Interviewer: The target is a four helix bundle protein: MRNDKDNLIVKLTFEFALEIISFSEEIRKTNRFEMASQIFRSGTSIGANIREAQNAESKADFIHKFKISAKETDELLFWLELCQNSEFYPNPNEELFKKLQSINLIISKIISSSKKG

The starting design is an antibody Fv: VH: EVQLVESGGGLVQPGGSLRLSCAASGFTFSDFAMNWVRQAPGKGLEWVGEIFEADLGYTTHYAESVKGRFTISRDDSKNSLYLQMNSLKTEDTAVYYCARLVFRTFFIEDEDDRESPWGQGTTVTVSS VL: DIVMTQTPLSLSVTPGQPASISCKSSQSLLLVLGVQVLNWVLQKPGQSPQRLIYEGSNRDSGVPDRFSGSGSGTDFTLKISRVEAEDVGVYYCMQGILLVTFGQGTKLEIK

Computed backbone of the complex, before any changes:
Amino acid sequence: MRNDKDNLIVKLTFEFALEIISFSEEIRKTNRFEMASQIFRSGTSIGANIREAQNAESKADFIHKFKISAKETDELLFWLELCQNSEFYPNPNEELFKKLQSINLIISKIISSSKKG
Amino acid sequence: EVQLVESGGGLVQPGGSLRLSCAASGFTFSDFAMNWVRQAPGKGLEWVGEIFEADLGYTTHYAESVKGRFTISRDDSKNSLYLQMNSLKTEDTAVYYCARLVFRTFFIEDEDDRESPWGQGTTVTVSS
Amino acid sequence: DIVMTQTPLSLSVTPGQPASISCKSSQSLLLVLGVQVLNWVLQKPGQSPQRLIYEGSNRDSGVPDRFSGSGSGTDFTLKISRVEAEDVGVYYCMQGILLVTFGQGTKLEIK
Repeated sequence: MRNDKDNLIVKLTFEFALEIISFSEEIRKTNRFEMASQIFRSGTSIGANIREAQNAESKADFIHKFKISAKETDELLFWLELCQNSEFYPNPNEELFKKLQSINLIISKIISSSKKG
Repeated sequence: EVQLVESGGGLVQPGGSLRLSCAASGFTFSDFAMNWVRQAPGKGLEWVGEIFEADLGYTTHYAESVKGRFTISRDDSKNSLYLQMNSLKTEDTAVYYCARLVFRTFFIEDEDDRESPWGQGTTVTVSS
Repeated sequence: DIVMTQTPLSLSVTPGQPASISCKSSQSLLLVLGVQVLNWVLQKPGQSPQRLIYEGSNRDSGVPDRFSGSGSGTDFTLKISRVEAEDVGVYYCMQGILLVTFGQGTKLEIK
């Protein structure tokens, strides 16, 4: 029934989480542990909440889980932009931003399509 | 019953501007994301952009071919969708459709919410 | 970006014969709850586009049962069991998960 490997948003957010782990480790090598922790948490929570949504008990619960993921994408974008605009952190590559944008687009479409309208 | 009616098309010179409107009726316009789609003469359908509803912050997204030149807006109090086109090029010549592109992804049970109406289109010609 | 590729781009069919149109996407269109988020749209001559099939296989209201959609993941097929004169037009597959992308279109003509 459920095929998590072929589910586009589940697959995309899992792959993104692996890239976030790599970037957070890059930050840890500079001893900037607090930023690394923020990025790790927000970046891996996106996919975690979407995976949890696959077992939602109701339409409202499903939408709620995706809204949590949307909040995490906004938070992560803020942290990545801070890294991009600060001398103290490694600069995130453009591919990371592009993937985050794609994830955000899909999440928005899912939320919009799941409402009554 | 459910209707979308485009207006504002016409002839414009390259580099010019034009604003298209789409009047919606027969459904709760404010609940839906809305789209513009165009079709150049003798060509296929090309998505232009979208605007989400208020709950999603009225966010907009655009095809790369129009990004920076076109702006989508909506006025929920008037049930209206707009497309502002600036810096027009000859390749922008097309029939422009407004559309409610509905994809059932989840728990949609209302038949009216499943409808995917398109307007009749309005023609934009960009020519010297 | 999800690219939608249709084959054939043109199809000429004798009335009463079957027709088949293929659509391939560059990414899986399988989404949450097992839904295939793939639509088929028909544009008849001189008309606006209209949705024919939603979720890969569900016919819209008023669509004859000689139309059927099938497939999953990245490979989708639209079939017409017996083509009639009213079926002429251009058929597009489309996705709306990541932005919106149309296939190139398949023009169906009567031979």

How does it sit?

Designer: All structures and outcomes here are computed, with nothing measured. Numbering runs sequentially along each chain, and binder residues carry VH or VL. The Fv lies along the target helix from S102 to K115. VH F52 rests against that helix, VH E50 forms a salt bridge with target K109, and VH D55 pairs with target K67 and K115. CDR-L3 covers target L105 and I106, CDR-L1 reaches target D6, L8 and I9, and both CDR-L1 and CDR-H3 meet target F62.

Interviewer: The first round is VH F52W, in CDR-H2, where phenylalanine lies against target S108, K109 and S112. Does it hurt binding?

Designer: Yes, it hurts predicted binding. Tryptophan contacts target L105 and S108 instead, while VH D55 loses target K67 and VH L56 loses target I111. The larger ring probably displaces the loop. The start remains our working design.

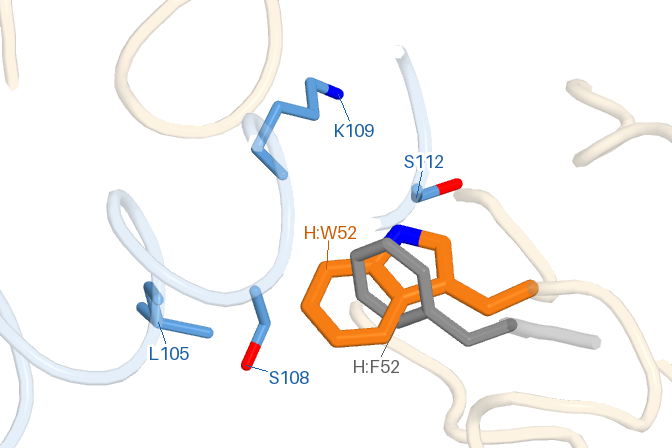
VH F52W, with the old side chain gray, the new one orange, and target L105, S108, K109 and S112 blue. Here and below, any dashes link polar atoms that lie close in one sampled model; the discussion ignores those that don't recur across predictions.

Interviewer: Next come VH D113E and VL L30Q. The aspartate touches target K116; the leucine touches target D6 and shares a backbone hydrogen bond with L8. Is binding increased, decreased or unchanged?

Designer: About unchanged in the prediction, so neither is kept. Glutamate finds no steady partner, while glutamine preserves both leucine contacts, plausibly because a backbone bond depends little on the side chain.

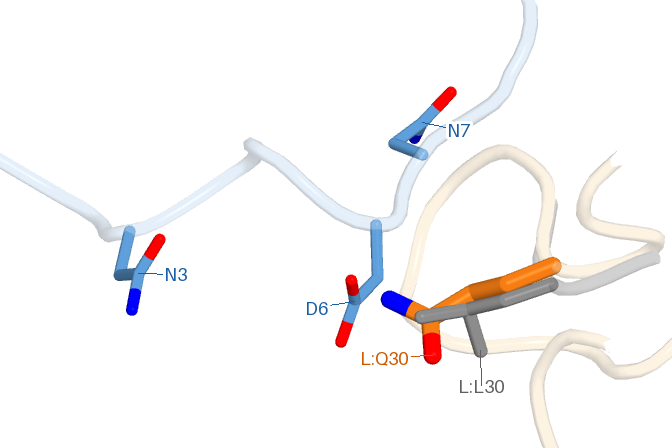
VL L30Q beside target N3, D6 and N7.

Interviewer: VH E53 hydrogen bonds to target S112, and VL L31 sits against target I9 and I110. Does combining VH E53N with VL L31A disrupt association?

Designer: Yes, modelled association is severely disrupted, and both are dropped. Asparagine has no stable contact, and alanine trades the two isoleucines for a backbone hydrogen bond to target N7. VH D55 also loses target K67, and VL I97 loses target I106. Either change, or both, could be responsible.

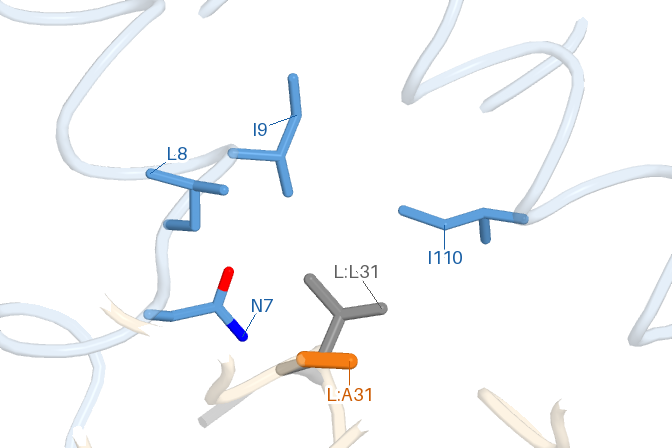
VL L31A with target N7, L8, I9 and I110.

Interviewer: I need something at least as good as the working design. Does VH F106I, replacing a CDR-H3 ring that touches target F62, clear that bar?

Designer: Yes, it is predicted to match it, though a tie is not carried forward. Isoleucine only grazes target S113, but VH R104 and VH F107 both gain target S114, which may offset the lost aromatic contact.

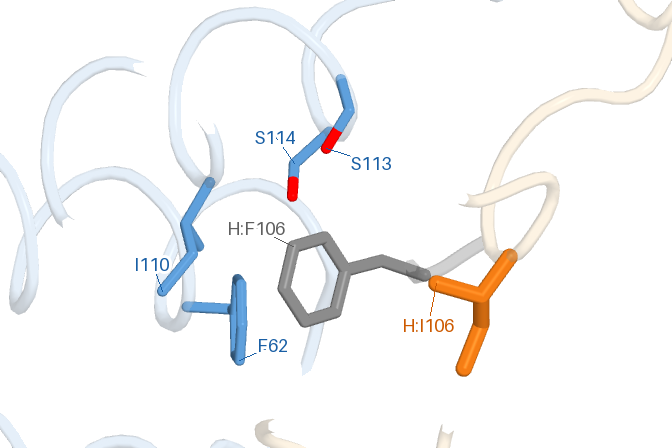
VH F106I among target F62, I110, S113 and S114.

Interviewer: VL L30I alters the leucine by target D6 and L8, and VL L99F alters a CDR-L3 leucine on target L105. Does the pair sacrifice binding strength?

Designer: No, computed strength is preserved. The old contacts persist, VL F99 adds a backbone hydrogen bond to target K109, and VH F52 reaches target L105. These additions bring no clear advantage, so the leucines stay.

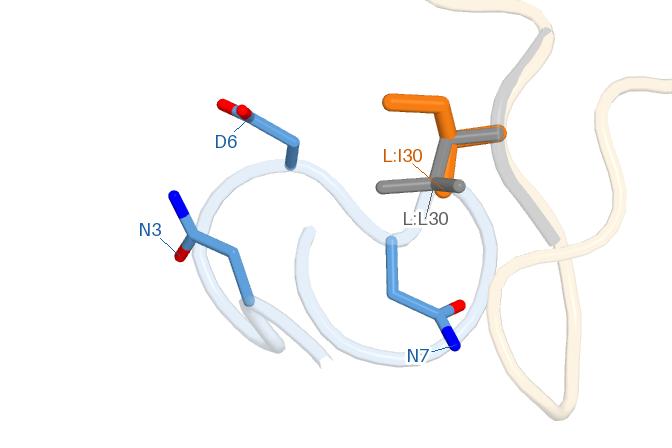
VL L30I near target N3, D6 and N7.

Interviewer: Now take VH F106W, at the ring against target F62, with VL L98M, at a leucine against target S102 and L105. Do they hurt binding?

Designer: No, predicted binding is essentially unchanged, and neither is adopted. Tryptophan spreads over target A56, S58, K59 and F62, while methionine meets target S102 and I106. Covering more surface is apparently not enough here.

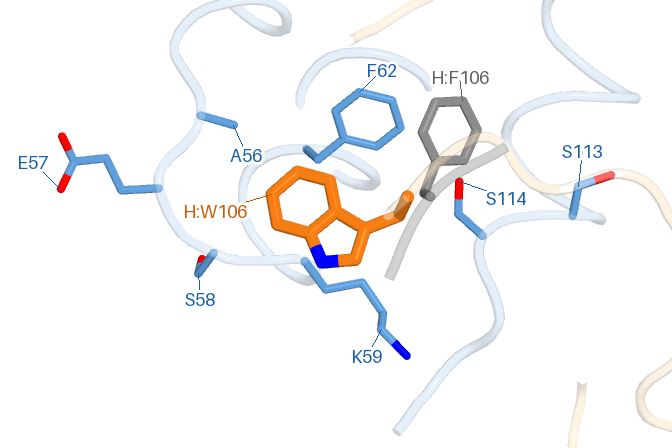
VH F106W with target A56 through K59, F62, S113 and S114.

Interviewer: How would you classify VH F52K, which replaces the ring over target S108, K109 and S112?

Designer: Predicted binding is greatly decreased, so phenylalanine stays. No reliable pose emerges, leaving no contacts to interpret. Putting a positive charge beside target K109 while removing a nonpolar surface is a plausible cause.

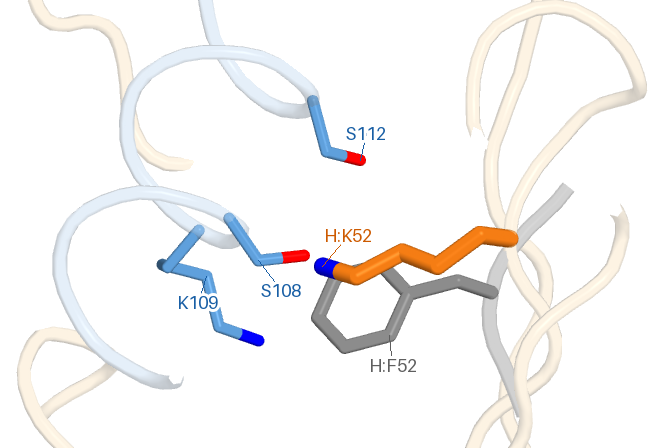
The VH F52K site with target S108, K109 and S112.

Interviewer: Does VH F52M, on those same three target residues, disrupt association?

Designer: No, modelled association is about the same, and the working design stands. Methionine retains only target S108, yet a flexible, uncharged, hydrophobic side chain seems an adequate substitute.

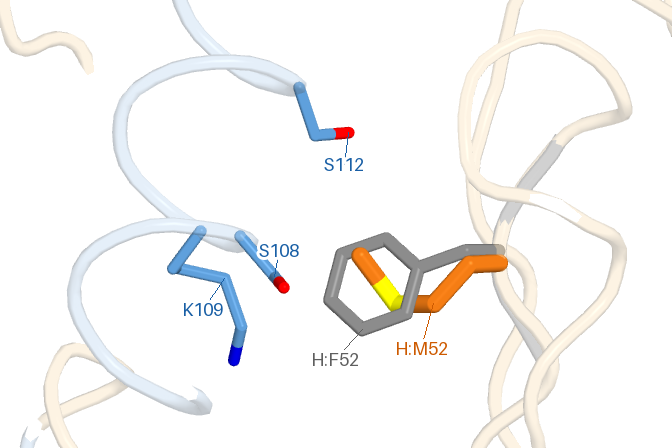
VH F52M beside target S108, K109 and S112.

Interviewer: VH E50D and VH E53D shorten the acids that bond to target K109 and S112, respectively. Is that variant at least as good?

Designer: Yes, it ties in the prediction, without being kept. VH D50 scarcely reaches target K109, and VL I97 loses target I106. In possible compensation, VH D53 forms a salt bridge with target K115, and the VL L98 backbone bonds to target K109.

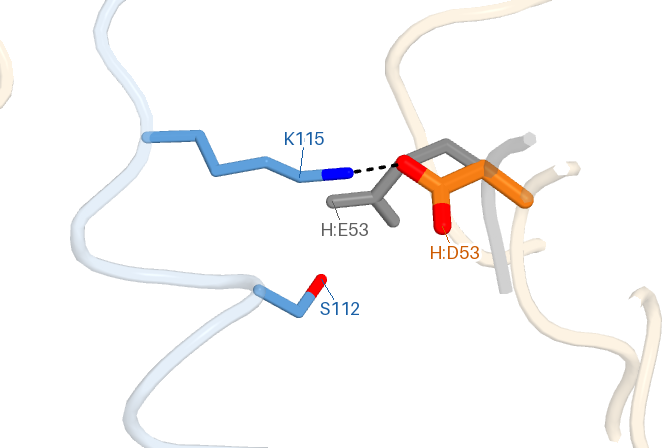
VH E53D with target S112 and K115.

Interviewer: In CDR-H3, VH T105 leans on target S113. Does VH T105S sacrifice strength?

Designer: No, expected strength holds. Serine makes no lasting contact, while the VL L33 backbone gains a hydrogen bond to target Q54. The threonine methyl group seems to matter little, but without a gain, threonine stays.

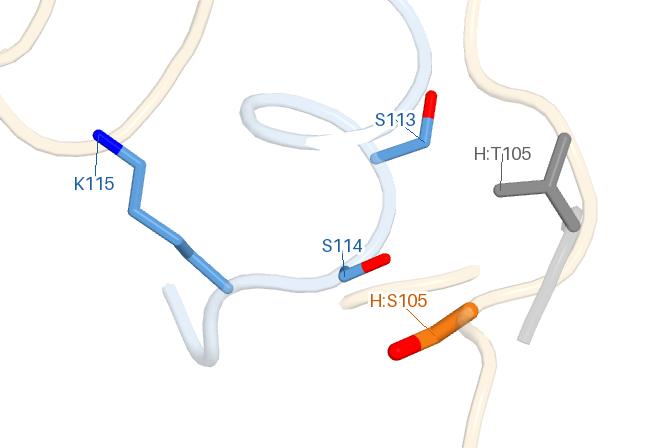
VH T105S near target S113, S114 and K115, with the old binder laid onto the new pose.

Interviewer: Back at the phenylalanine on target S108, K109 and S112, does VH F52R hurt binding?

Designer: Yes, predicted binding falls, and the change is set aside. Arginine hydrogen bonds to target S108, but the salt bridges to target K109 and K67 disappear, as does the VH L56 contact with target I111. As with lysine, positive charge seems poorly suited here.

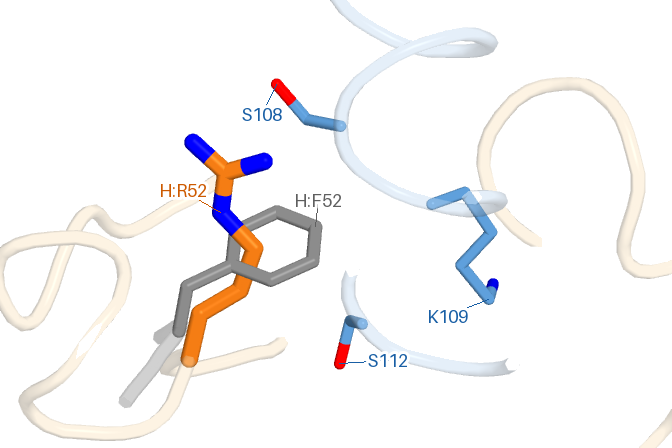
VH F52R alongside target S108, K109 and S112.

Interviewer: VL V32, in CDR-L1, touches target Q54, F62 and F66. Does VL V32P leave binding increased, decreased or unchanged?

Designer: Increased, by prediction, and it enters the working design. Proline keeps those contacts and adds target N7 and I9. VL Q27 gains target L8, although VL L31 lets go of target I9. The ring restricts the backbone and may hold the loop in a shape that suits this largely hydrophobic patch.

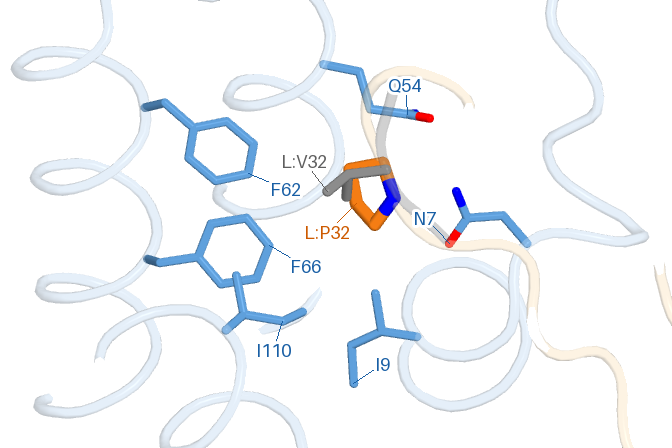
VL V32P among target N7, I9, Q54, F62, F66 and I110.

Interviewer: In that design, VH R104 of CDR-H3 rests on target F62. Does VH R104M disrupt association?

Designer: No, modelled association is promoted, so it is carried forward. Methionine settles against target K109, I110 and S113. VH F106 gains packing and a backbone hydrogen bond with target K59, and VL L31 regains target I9, while VL L33 loses target Q54. A neutral, hydrophobic chain probably suits an isoleucine and a lysine's carbon stem better than another positive charge does.

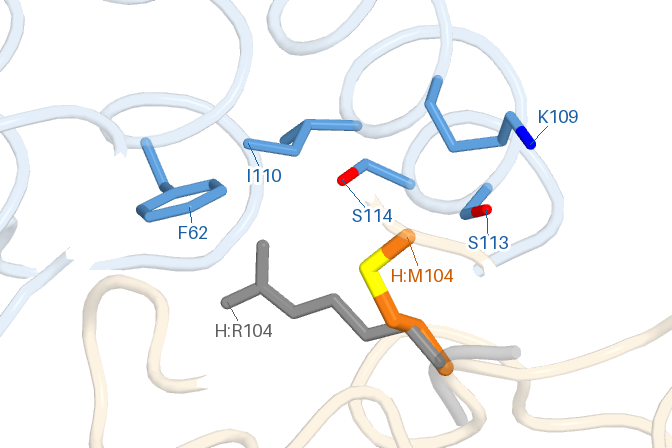
VH R104M with target F62, K109, I110, S113 and S114.

Interviewer: VH M104W replaces that methionine on target K109, I110 and S113, while VH L56F replaces a leucine now touching target S112. Does the pair measure up to the working design?

Designer: Yes, it is computed to match it, so neither is taken up. Phenylalanine spans target S108, I111 and S112. Tryptophan contacts target F62, I110 and S113 and hydrogen bonds to S114. VH E53 trades target S112 and K115 for K116, and VH F106 loses its bond to target K59. Gains and losses may cancel.

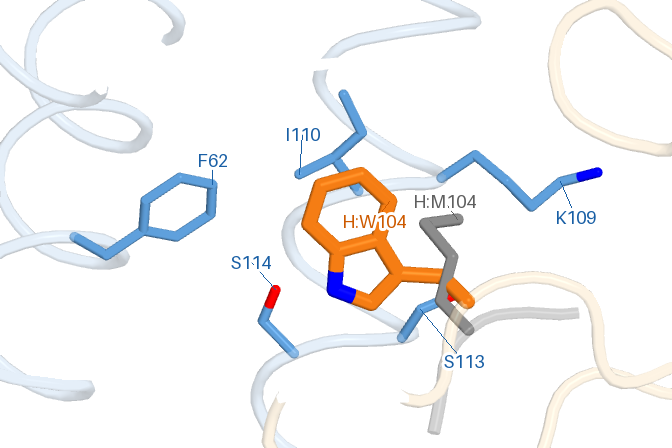
VH M104W beside target F62, K109, I110, S113 and S114.

Interviewer: VH A33, in CDR-H1, just brushes target S112, and VL L31 contacts target I9 and I110. Does VH A33I with VL L31A sacrifice strength?

Designer: No, predicted strength improves, and both join the working design. Isoleucine presses against target K109 and S112, while alanine only skims target N7. VL P32 and VL I97 take over target I110, and VH F106 gains target S114 but loses its bond to K59. VH E53 loses packing with target S112 and its salt bridge to K115.

VL L31A was also in the pair that fared so poorly earlier. Proline may now cover for the missing leucine, but the partner change differs too, and neither change can be credited alone.

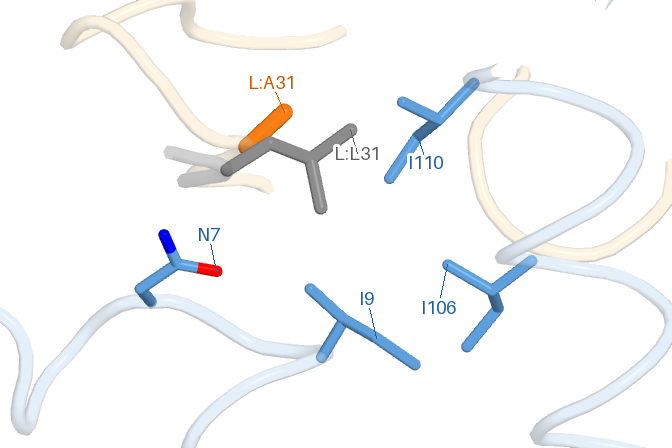
VL L31A near target N7, I9, I106 and I110.

Interviewer: VL L33 lies against target F62. Does VL L33K hurt binding?

Designer: No, predicted binding hardly moves, and leucine stays. Lysine still touches target F62, presumably through its carbon chain, while VL Q27 loses target L8.

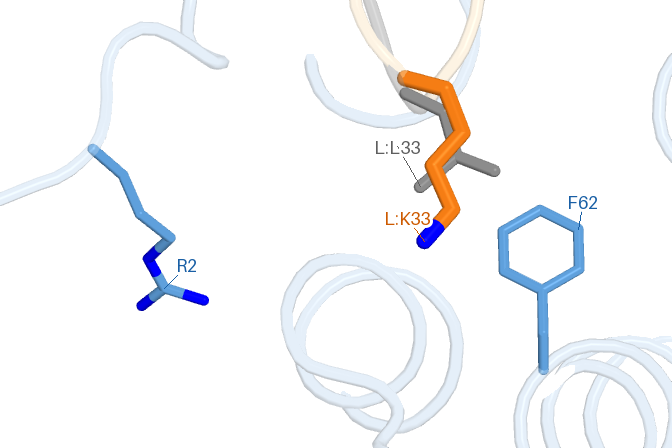
VL L33K with target R2 and F62.

Interviewer: The backbone of VH D31, in CDR-H1, hydrogen bonds to target K116. How do you classify VH D31R?

Designer: Computed binding is about unchanged, so it is not kept. Arginine holds no steady contact. VH F106 gains target S113 and VH F107 trades target S114 for S58, while VH I108 loses target K116 and VL I97 loses target I110. The rearrangement seems to balance out.

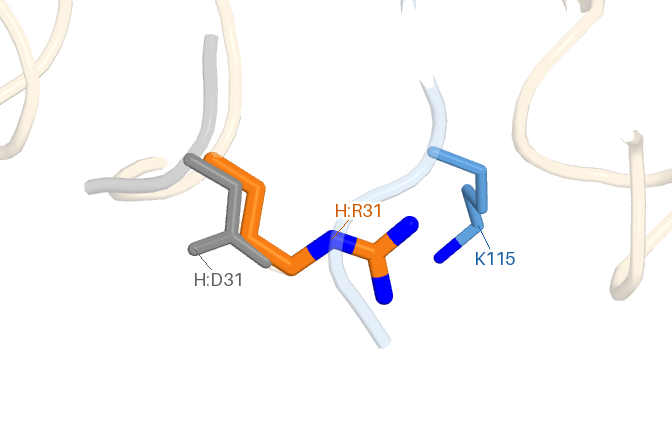
VH D31R near target K115.

Interviewer: Which design ranks best overall?

Designer: The one carrying VH A33I, VH R104M, VL L31A and VL V32P. It is predicted to bind far better than the start, with a confidently modelled interface: VH: EVQLVESGGGLVQPGGSLRLSCAASGFTFSDFIMNWVRQAPGKGLEWVGEIFEADLGYTTHYAESVKGRFTISRDDSKNSLYLQMNSLKTEDTAVYYCARLVFMTFFIEDEDDRESPWGQGTTVTVSS VL: DIVMTQTPLSLSVTPGQPASISCKSSQSLLAPLGVQVLNWVLQKPGQSPQRLIYEGSNRDSGVPDRFSGSGSGTDFTLKISRVEAEDVGVYYCMQGILLVTFGQGTKLEIK

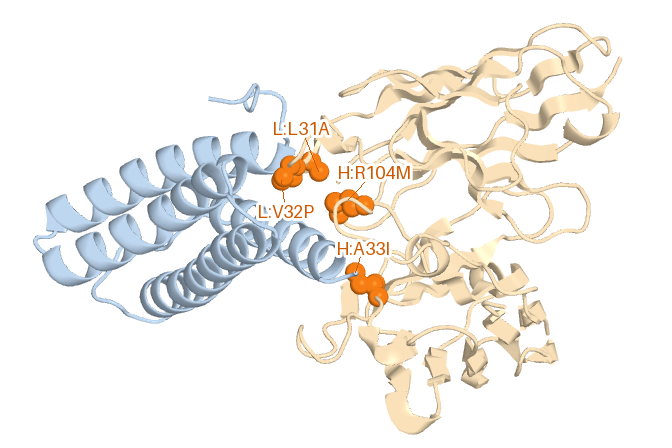
The final complex, with the target pale blue, the binder pale orange, and side chains differing from the start as orange spheres.

Interviewer: What does this target want from a binder?

Designer: The predictions favor hydrophobic side chains along its lysine-rich helix, with acids nearby. VH I33, F52 and M104 surround target K109, VH E50 pairs with its charge, and VH D55 pairs with target K115. VL I97, L98 and L99 cover the stretch around target L105 and I106. On the patch of target I9, F62, F66 and I110, they favor proline at VL 32, with VH F106 and F107 also meeting target F62.

They allow variety at VL 30, where the backbone bond persists, and among hydrophobic residues at VH 106, though extra bulk brings no clear gain. They favor phenylalanine or methionine at VH 52 and disfavor tryptophan or a positive charge there, as well as arginine at VH 104. Alanine at VL 31 looks acceptable where neighbors cover target I9 and I110, but risky where that hydrophobic surface would be left bare.